Nanobody replacements at a hydrophobic face of a DUF4397 protein

A tyrosine on one of the target's strands stood out among the leucines and isoleucines of this site, offering a broad ring for a binder to lean on. The target was a DUF4397 domain-containing protein from the Bacteroidota/Chlorobiota group, and the binder was a 125-residue nanobody. All structures and outcomes here were predicted by a structural model and have not been checked experimentally.

Target sequence: MANTINVKQCDNELIILAYQGSASFELCRILSGNYNSVNVNINIYPGQFQGTLLLDGINIGLNGNYNIALAPGIYSLIGLCVDWGGPQACAFSLNGVGVSMITTGASIGLFAYTAPVTLTV

Starting nanobody: QVQLQESGGGLVQPGGSLRLSCAASGFTVRNNVMGWFRQAPGKEREFVAASLSIVGLTNYADSVKGRFTISTDNAKNTVYLQMNSLNSGDTAVYYCAAQRYFGGYFTPESSYNYWGQGTQVTVSS

The two are predicted to dock like this:
Amino acid sequence: MANTINVKQCDNELIILAYQGSASFELCRILSGNYNSVNVNINIYPGQFQGTLLLDGINIGLNGNYNIALAPGIYSLIGLCVDWGGPQACAFSLNGVGVSMITTGASIGLFAYTAPVTLTV
Amino acid sequence: QVQLQESGGGLVQPGGSLRLSCAASGFTVRNNVMGWFRQAPGKEREFVAASLSIVGLTNYADSVKGRFTISTDNAKNTVYLQMNSLNSGDTAVYYCAAQRYFGGYFTPESSYNYWGQGTQVTVSS
């Protein structure tokens, strides 16, 4: 099964958590300063998970295709959006479908999050 | 100013129960990762449980799964640890902790920025 996460908005952090049953882990973390040139595609394929995909774009734009291996199964993904101050932006899609963000109303820190979305690998 | 204050520790017999409380001020429990750690004499401090209430996530150490429950009362800005079926291995000082501005991982103590002073739990007959 092929799955793709696309990120086009990130200021400052997008953290995607994955959990399966009682286990949870950080799938990926994307850092971006005030750059609007974030265009990251993360392809998820069956395999042994190698640890969090960390992308640091604080001082440069982030563009590219990246890969994450995950053991086959059904996961729940939750997006968390964190601001360090200043403008706030955070969005991703899963398999071409934008994931709705729910604001916390905070002007700094965790300012938005998603409901769980299902990922089947 | 962030403060965390634990309460509810004490002496309990094996098989008994306790509920620990952690009252928070200076930030909102709902929006932040809250955790419980414990340290037995002569041991390293170890992860017990964590929650991120706003998204309904909880995480537990394997040694306490099914026996301990973390919960929050957002109106009182308080996090709880319900401890059931206690045994001598649960004897420790229990610490409440928080990750202001979410540090990414639930279990490493280095991810937690704020700590309470601890409350003693002793399980003995």

Numbering runs sequentially along each chain, without an antibody scheme. Each variant was compared with the parent, meaning the best design up to that point. Replacements always refer to the nanobody.

1. The CDR2 replacement p.Ile54Tyr was predicted to be deleterious. Ile54 had packed against target Thr104 and Tyr113, but the variant could not be placed reliably. A long phenolic side chain was probably too bulky for that spot.

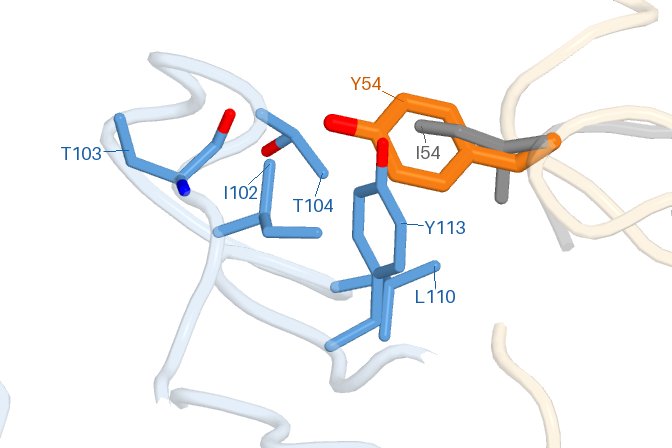
p.Ile54Tyr overlaid on the parent's pose near target Thr104, Leu110 and Tyr113, with the old side chain gray, the new one orange and target residues blue. Throughout, dashed lines are the polar contacts of just the one model drawn; only those that persist from model to model count as bonds in the text.

2. Combining p.Asn31Met in CDR1 with p.Tyr101Phe and p.Tyr105Phe in CDR3 left computed binding about level. Met31 rested on target Thr104 and Phe105 on target Glu26, both only grazed before, and binder Leu57 gained target Leu17. Phe101 kept the tyrosine's contacts with target Ile108 and Gly109. The extra packing brought no net benefit, so the parent stayed.

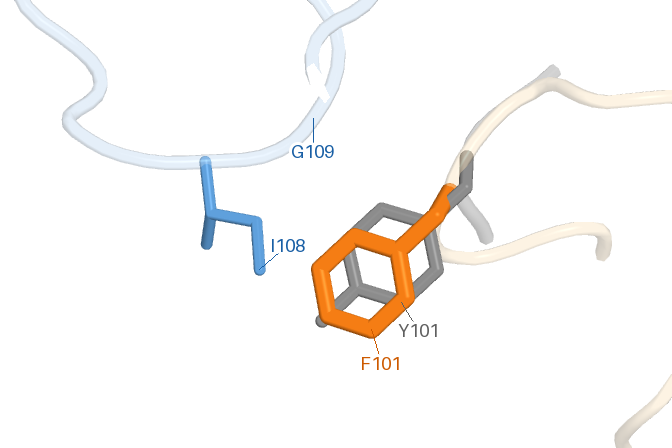
p.Tyr101Phe beside target Ile108 and Gly109.

3. The variant with p.Ile54Phe and p.Tyr101Gly was expected to be a weaker binder. Its position on the target became uncertain. Either crowding near target Tyr113 or losing the ring that covered target Ile108 and Gly109 could have been responsible.

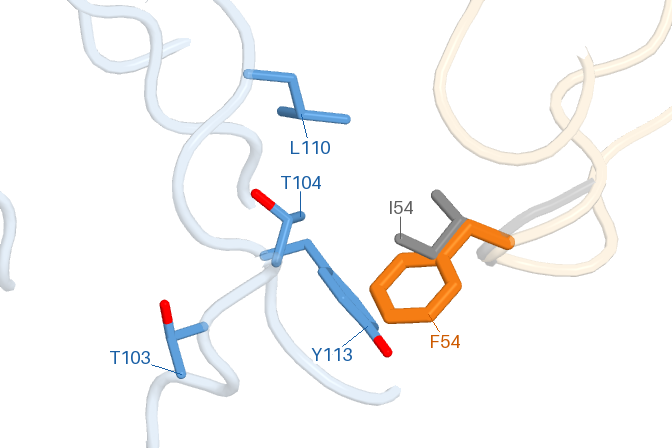
p.Ile54Phe overlaid on the parent's pose near target Thr104, Leu110 and Tyr113.

4. Two CDR3 replacements, p.Phe102Leu and p.Phe106Leu, were together predicted to be neutral. Leu102 lay against target Ile15 and Leu80 as the phenylalanine had, suggesting that this greasy patch did not require an aromatic ring. Position 106 made no lasting contact with either side chain.

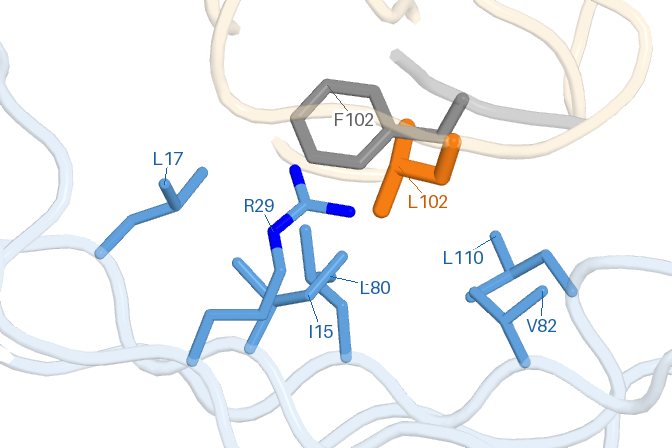
p.Phe102Leu among target Ile15, Leu17, Leu80 and Val82.

5. With p.Ile54Val and p.Tyr105His, computed binding hardly moved. Valine, branched like isoleucine but a carbon shorter, lost target Thr104 while keeping Tyr113. His105 brushed target Glu26 and Arg29, where the tyrosine had brushed Glu26 and Thr52.

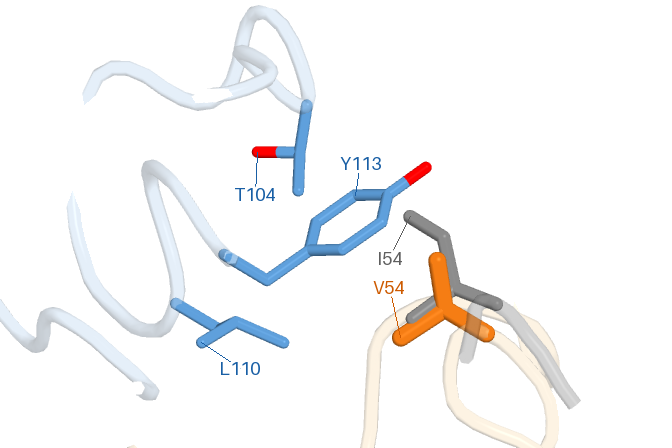
p.Ile54Val beside target Thr104, Leu110 and Tyr113.

6. Pairing p.Ile54Tyr with p.Phe102Tyr lowered computed binding. No dependable binding mode emerged. Tyr54 had already been unfavorable alone, so this said little about adding a hydroxyl near target Ile15 and Leu80.

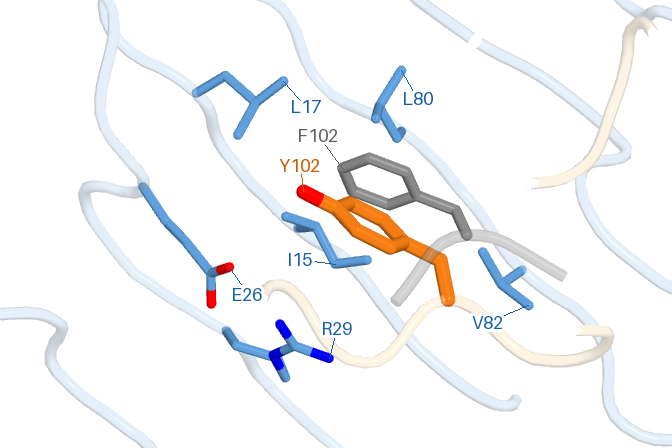
p.Phe102Tyr near target Ile15, Leu17, Arg29 and Leu80.

7. In CDR2, p.Ile54Trp plus p.Asn59Tyr was predicted to be deleterious. The model could not settle on a complex. Asn59 had made no persistent target contact, making the large indole beside target Thr104 and Tyr113 the likelier cause, although it was not tested alone.

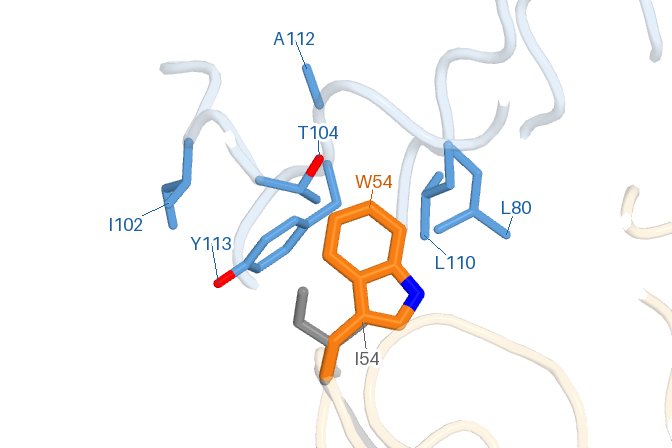
p.Ile54Trp overlaid on the parent's pose near target Thr104, Leu110 and Tyr113.

8. The CDR2 pair p.Leu52Gln and p.Leu57Asn gave what was expected to be a weaker binder. Leu52 had covered target Leu80, and Leu57 had leaned on target Tyr19. Polar amides presumably suited those surfaces poorly, and the variant had no well-defined placement.

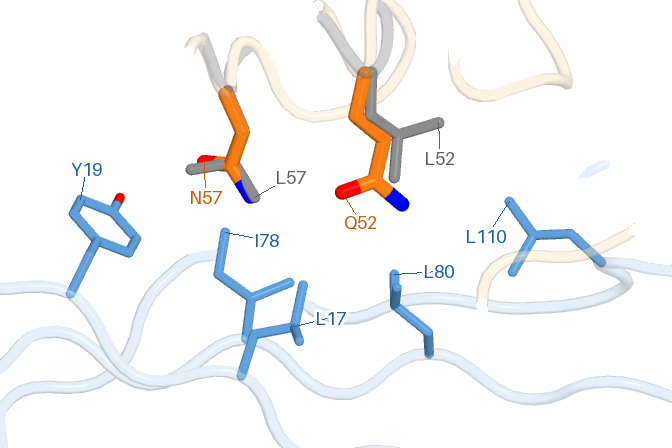
p.Leu52Gln and p.Leu57Asn overlaid on the parent's pose near target Leu17, Tyr19 and Leu80.

9. For p.Val55Phe in CDR2 with p.Phe102Lys and p.Gly103Ala in CDR3, computed binding went down. Val55 had fitted against target Ile78 and Tyr113, Phe102 against target Ile15 and Leu80, and the Gly103 backbone had hydrogen-bonded to target Arg29. The arrangement became uncertain, perhaps through added bulk, a charge on a nonpolar patch or reduced backbone freedom.

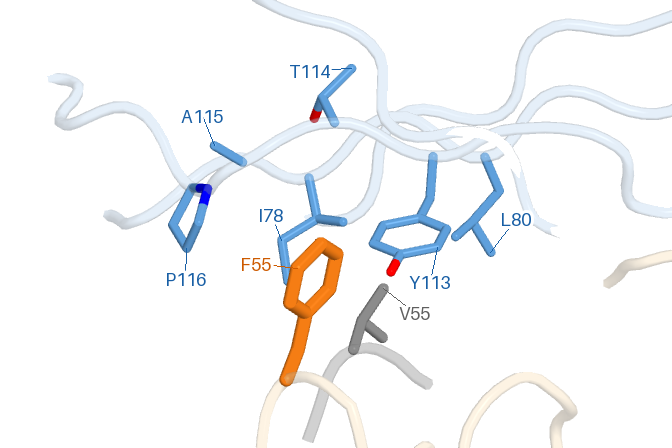
p.Val55Phe near target Ile78, Leu80 and Tyr113.

10. On its own, p.Tyr101Arg was predicted to be neutral. Arginine exchanged packing on target Ile108 and Gly109 for a salt bridge to target Glu13 and contact with Trp84. The trade appeared roughly even, and the starting design remained the parent.

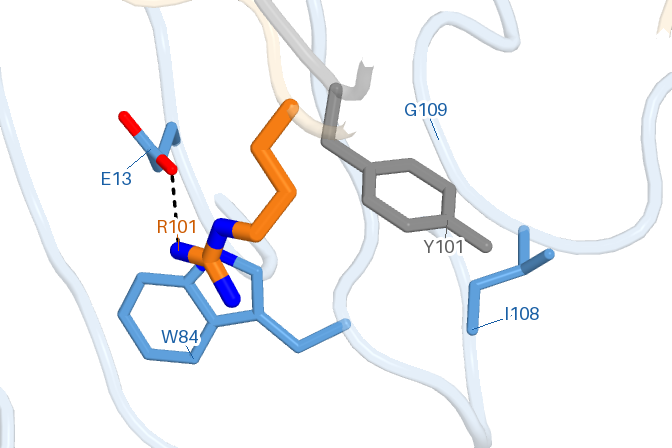
p.Tyr101Arg with target Glu13, Trp84, Ile108 and Gly109.

11. Together, p.Leu57Ser and p.Phe102Asn were predicted to be deleterious. Small polar groups replaced the hydrophobic cover on target Tyr19, Ile15 and Leu80, which may explain why no convincing complex formed in the model.

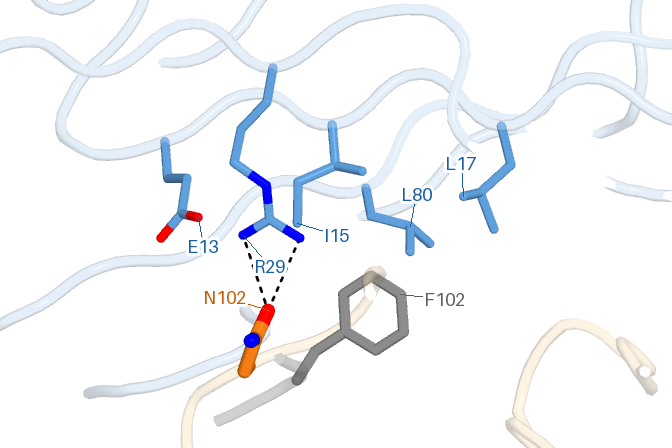
p.Phe102Asn near target Ile15, Leu17, Arg29 and Leu80.

12. With p.Phe102Val alone, computed binding went up. The phenylalanine's packing on target Ile15 and Leu80 gave way to a hydrogen bond from the Val102 backbone to target Arg29. The compact side chain may have let CDR3 sit differently, since binder Tyr105 now packed on target Glu26 and hydrogen-bonded to Thr52. This variant became the parent.

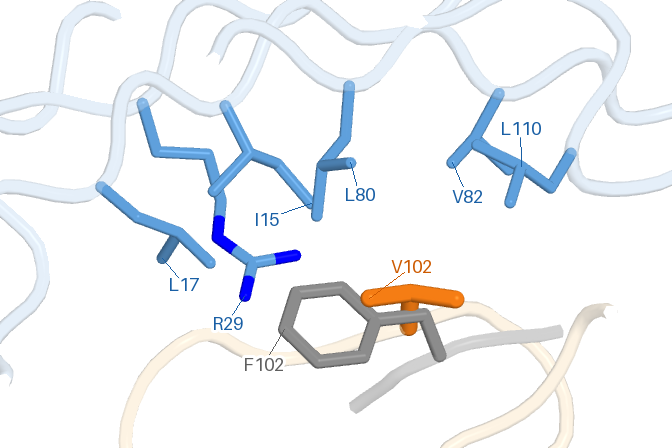
p.Phe102Val among target Ile15, Arg29, Leu80 and Leu110.

13. The combination of p.Ile54Leu and p.Tyr101Gly was expected to be a much weaker binder. In the new parent, Ile54 touched target Thr104, Leu110 and Tyr113, while Tyr101 lay on target Gly109. The variant lacked a reliable placement, but leucine's different branching could not be separated from the loss of the ring.

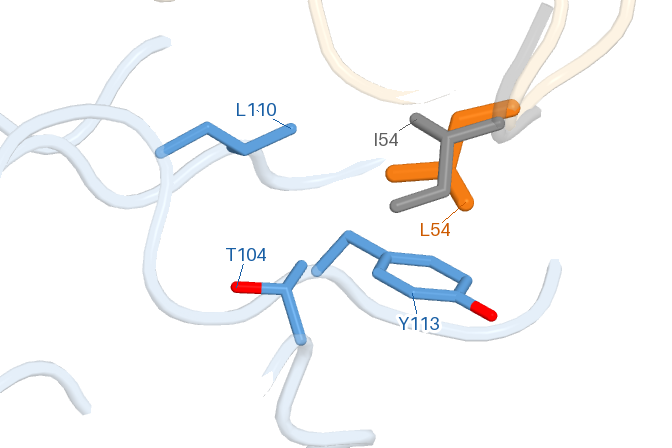
p.Ile54Leu beside target Thr104, Leu110 and Tyr113.

14. Introducing p.Asn31Val and p.Leu57His sent computed binding sharply down. The parent had Asn31 against target Leu110 and Leu57 against target Tyr19, whereas the variant's orientation was unresolved. Every polar residue tried at 57 had fared badly, though always alongside another replacement.

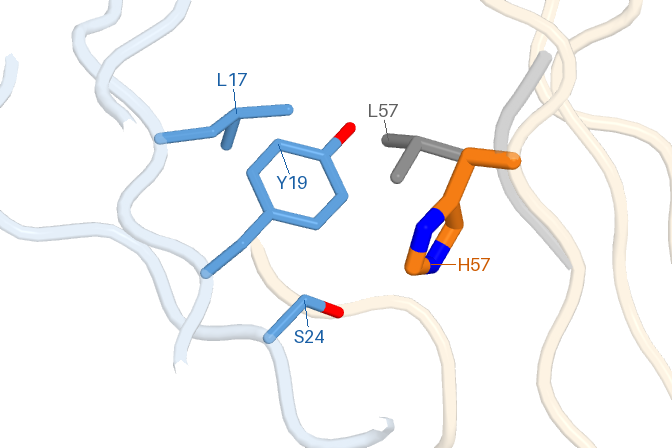
p.Leu57His overlaid on the parent's pose near target Leu17, Tyr19 and Ser24.

15. The single replacement p.Ile54Ser was predicted to be strongly deleterious. Serine offered little nonpolar surface to target Thr104, Leu110 and Tyr113, and the model found no trustworthy fit. Position 54 thus seemed sensitive to a small polar residue as well as to a large ring.

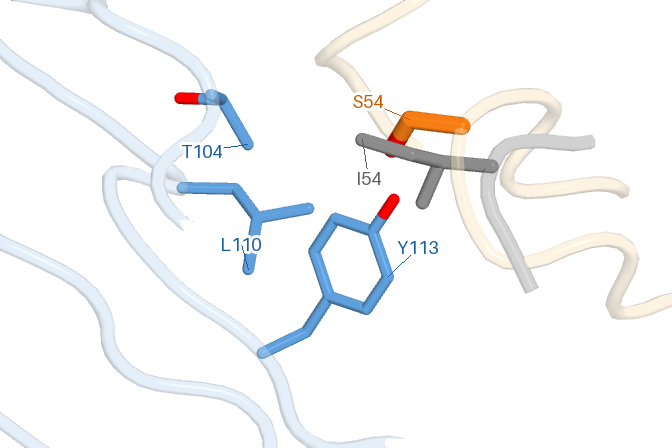
p.Ile54Ser beside target Thr104, Leu110 and Tyr113.

16. A variant carrying p.Asn31Lys, p.Val55Ile and p.Tyr105His was expected to be a far weaker binder. It could not be positioned with confidence. Lysine brought charge near target Leu110, isoleucine added bulk by target Ile78 and Tyr113, and histidine replaced the tyrosine that hydrogen-bonded to target Thr52. His105 had been tolerated in variant 5, but that parent lacked this bond.

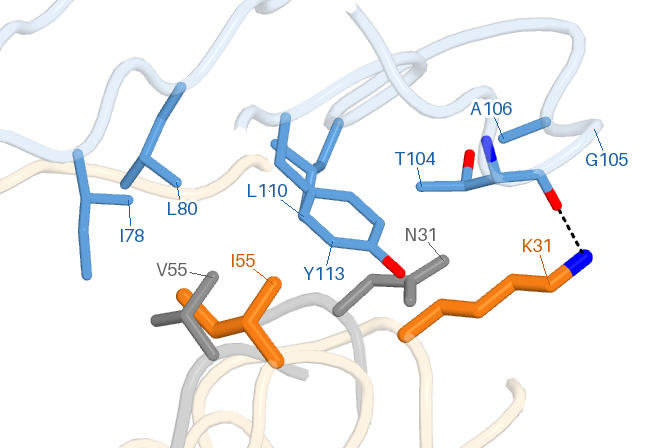
p.Val55Ile and p.Asn31Lys near target Ile78, Thr104, Leu110 and Tyr113.

17. With p.Tyr101Phe and p.Ser110Glu, both in CDR3, computed binding rose sharply. Phe101 kept target Gly109 and added Val82 and Trp84, nonpolar neighbors that plausibly suited a ring without a hydroxyl. Binder position 110 had no stable contact before or after. Still, neither replacement was isolated, and Phe101 had been part of a neutral combination in variant 2. Both were carried into the new parent.

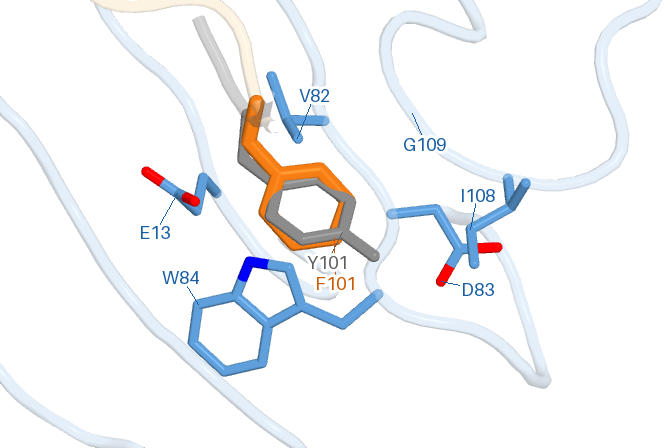
p.Tyr101Phe with target Val82, Trp84, Ile108 and Gly109.

18. The CDR3 replacements p.Arg100Lys, p.Gly103Ser and p.Asn113Asp were jointly predicted to be beneficial. Ser103 only skimmed target Ile15, Glu26 and Arg29, as the glycine had, and binder positions 100 and 113 made no sustained contact in either form. The contacts did not explain the gain. All three were kept.

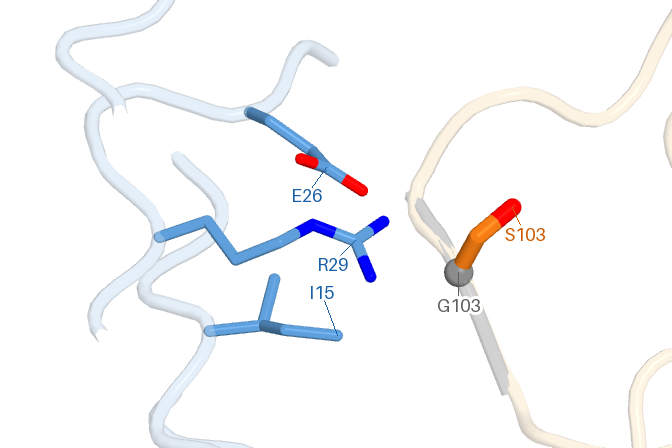
p.Gly103Ser near target Ile15, Glu26 and Arg29.

Variant 18 was the best design overall, with a confidently modelled interface, and was expected to be a much stronger binder than the start. It carried p.Arg100Lys, p.Tyr101Phe, p.Phe102Val, p.Gly103Ser, p.Ser110Glu and p.Asn113Asp, all in CDR3.

Final nanobody: QVQLQESGGGLVQPGGSLRLSCAASGFTVRNNVMGWFRQAPGKEREFVAASLSIVGLTNYADSVKGRFTISTDNAKNTVYLQMNSLNSGDTAVYYCAAQKFVSGYFTPEESYDYWGQGTQVTVSS

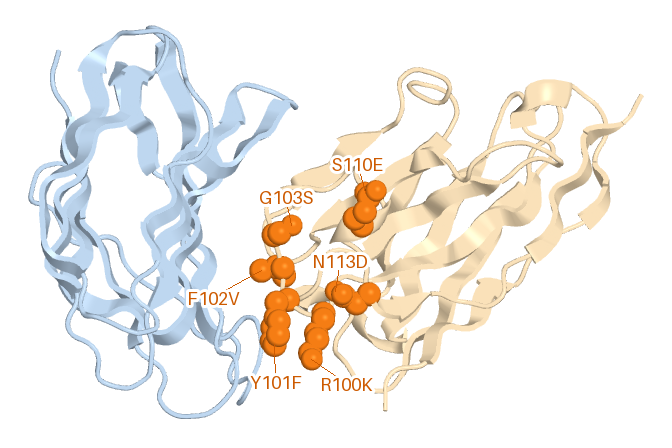
The final complex, with the target pale blue, the nanobody pale orange and side chains that differ from the start as orange spheres.

The predictions favored a row of aliphatic CDR2 side chains across the target's strands: binder Leu52 on target Leu80, Ile54 on Tyr113, Val55 on Ile78 and Tyr113, and Leu57 on Tyr19. Position 54 had the clearest preference, apparently for a beta-branched hydrophobic residue, isoleucine or valine. In CDR1, Asn31 finished against target Thr104.

In CDR3, the predictions favored compact valine at 102, which ended up against target Leu110, and a phenylalanine at 101 reaching target Val82, Trp84 and Gly109. Polar bonds complemented this packing, from the binder's Gly104 backbone to target Glu26 and from binder Tyr105 to target Thr52.

The best-supported things to avoid were tyrosine and serine at binder position 54, each predicted to be deleterious alone. Other rings at 54, larger residues at 55, polar residues at 52, 57 or 102, and glycine at 101 were also disfavored, but only in combinations, so their individual effects remained uncertain.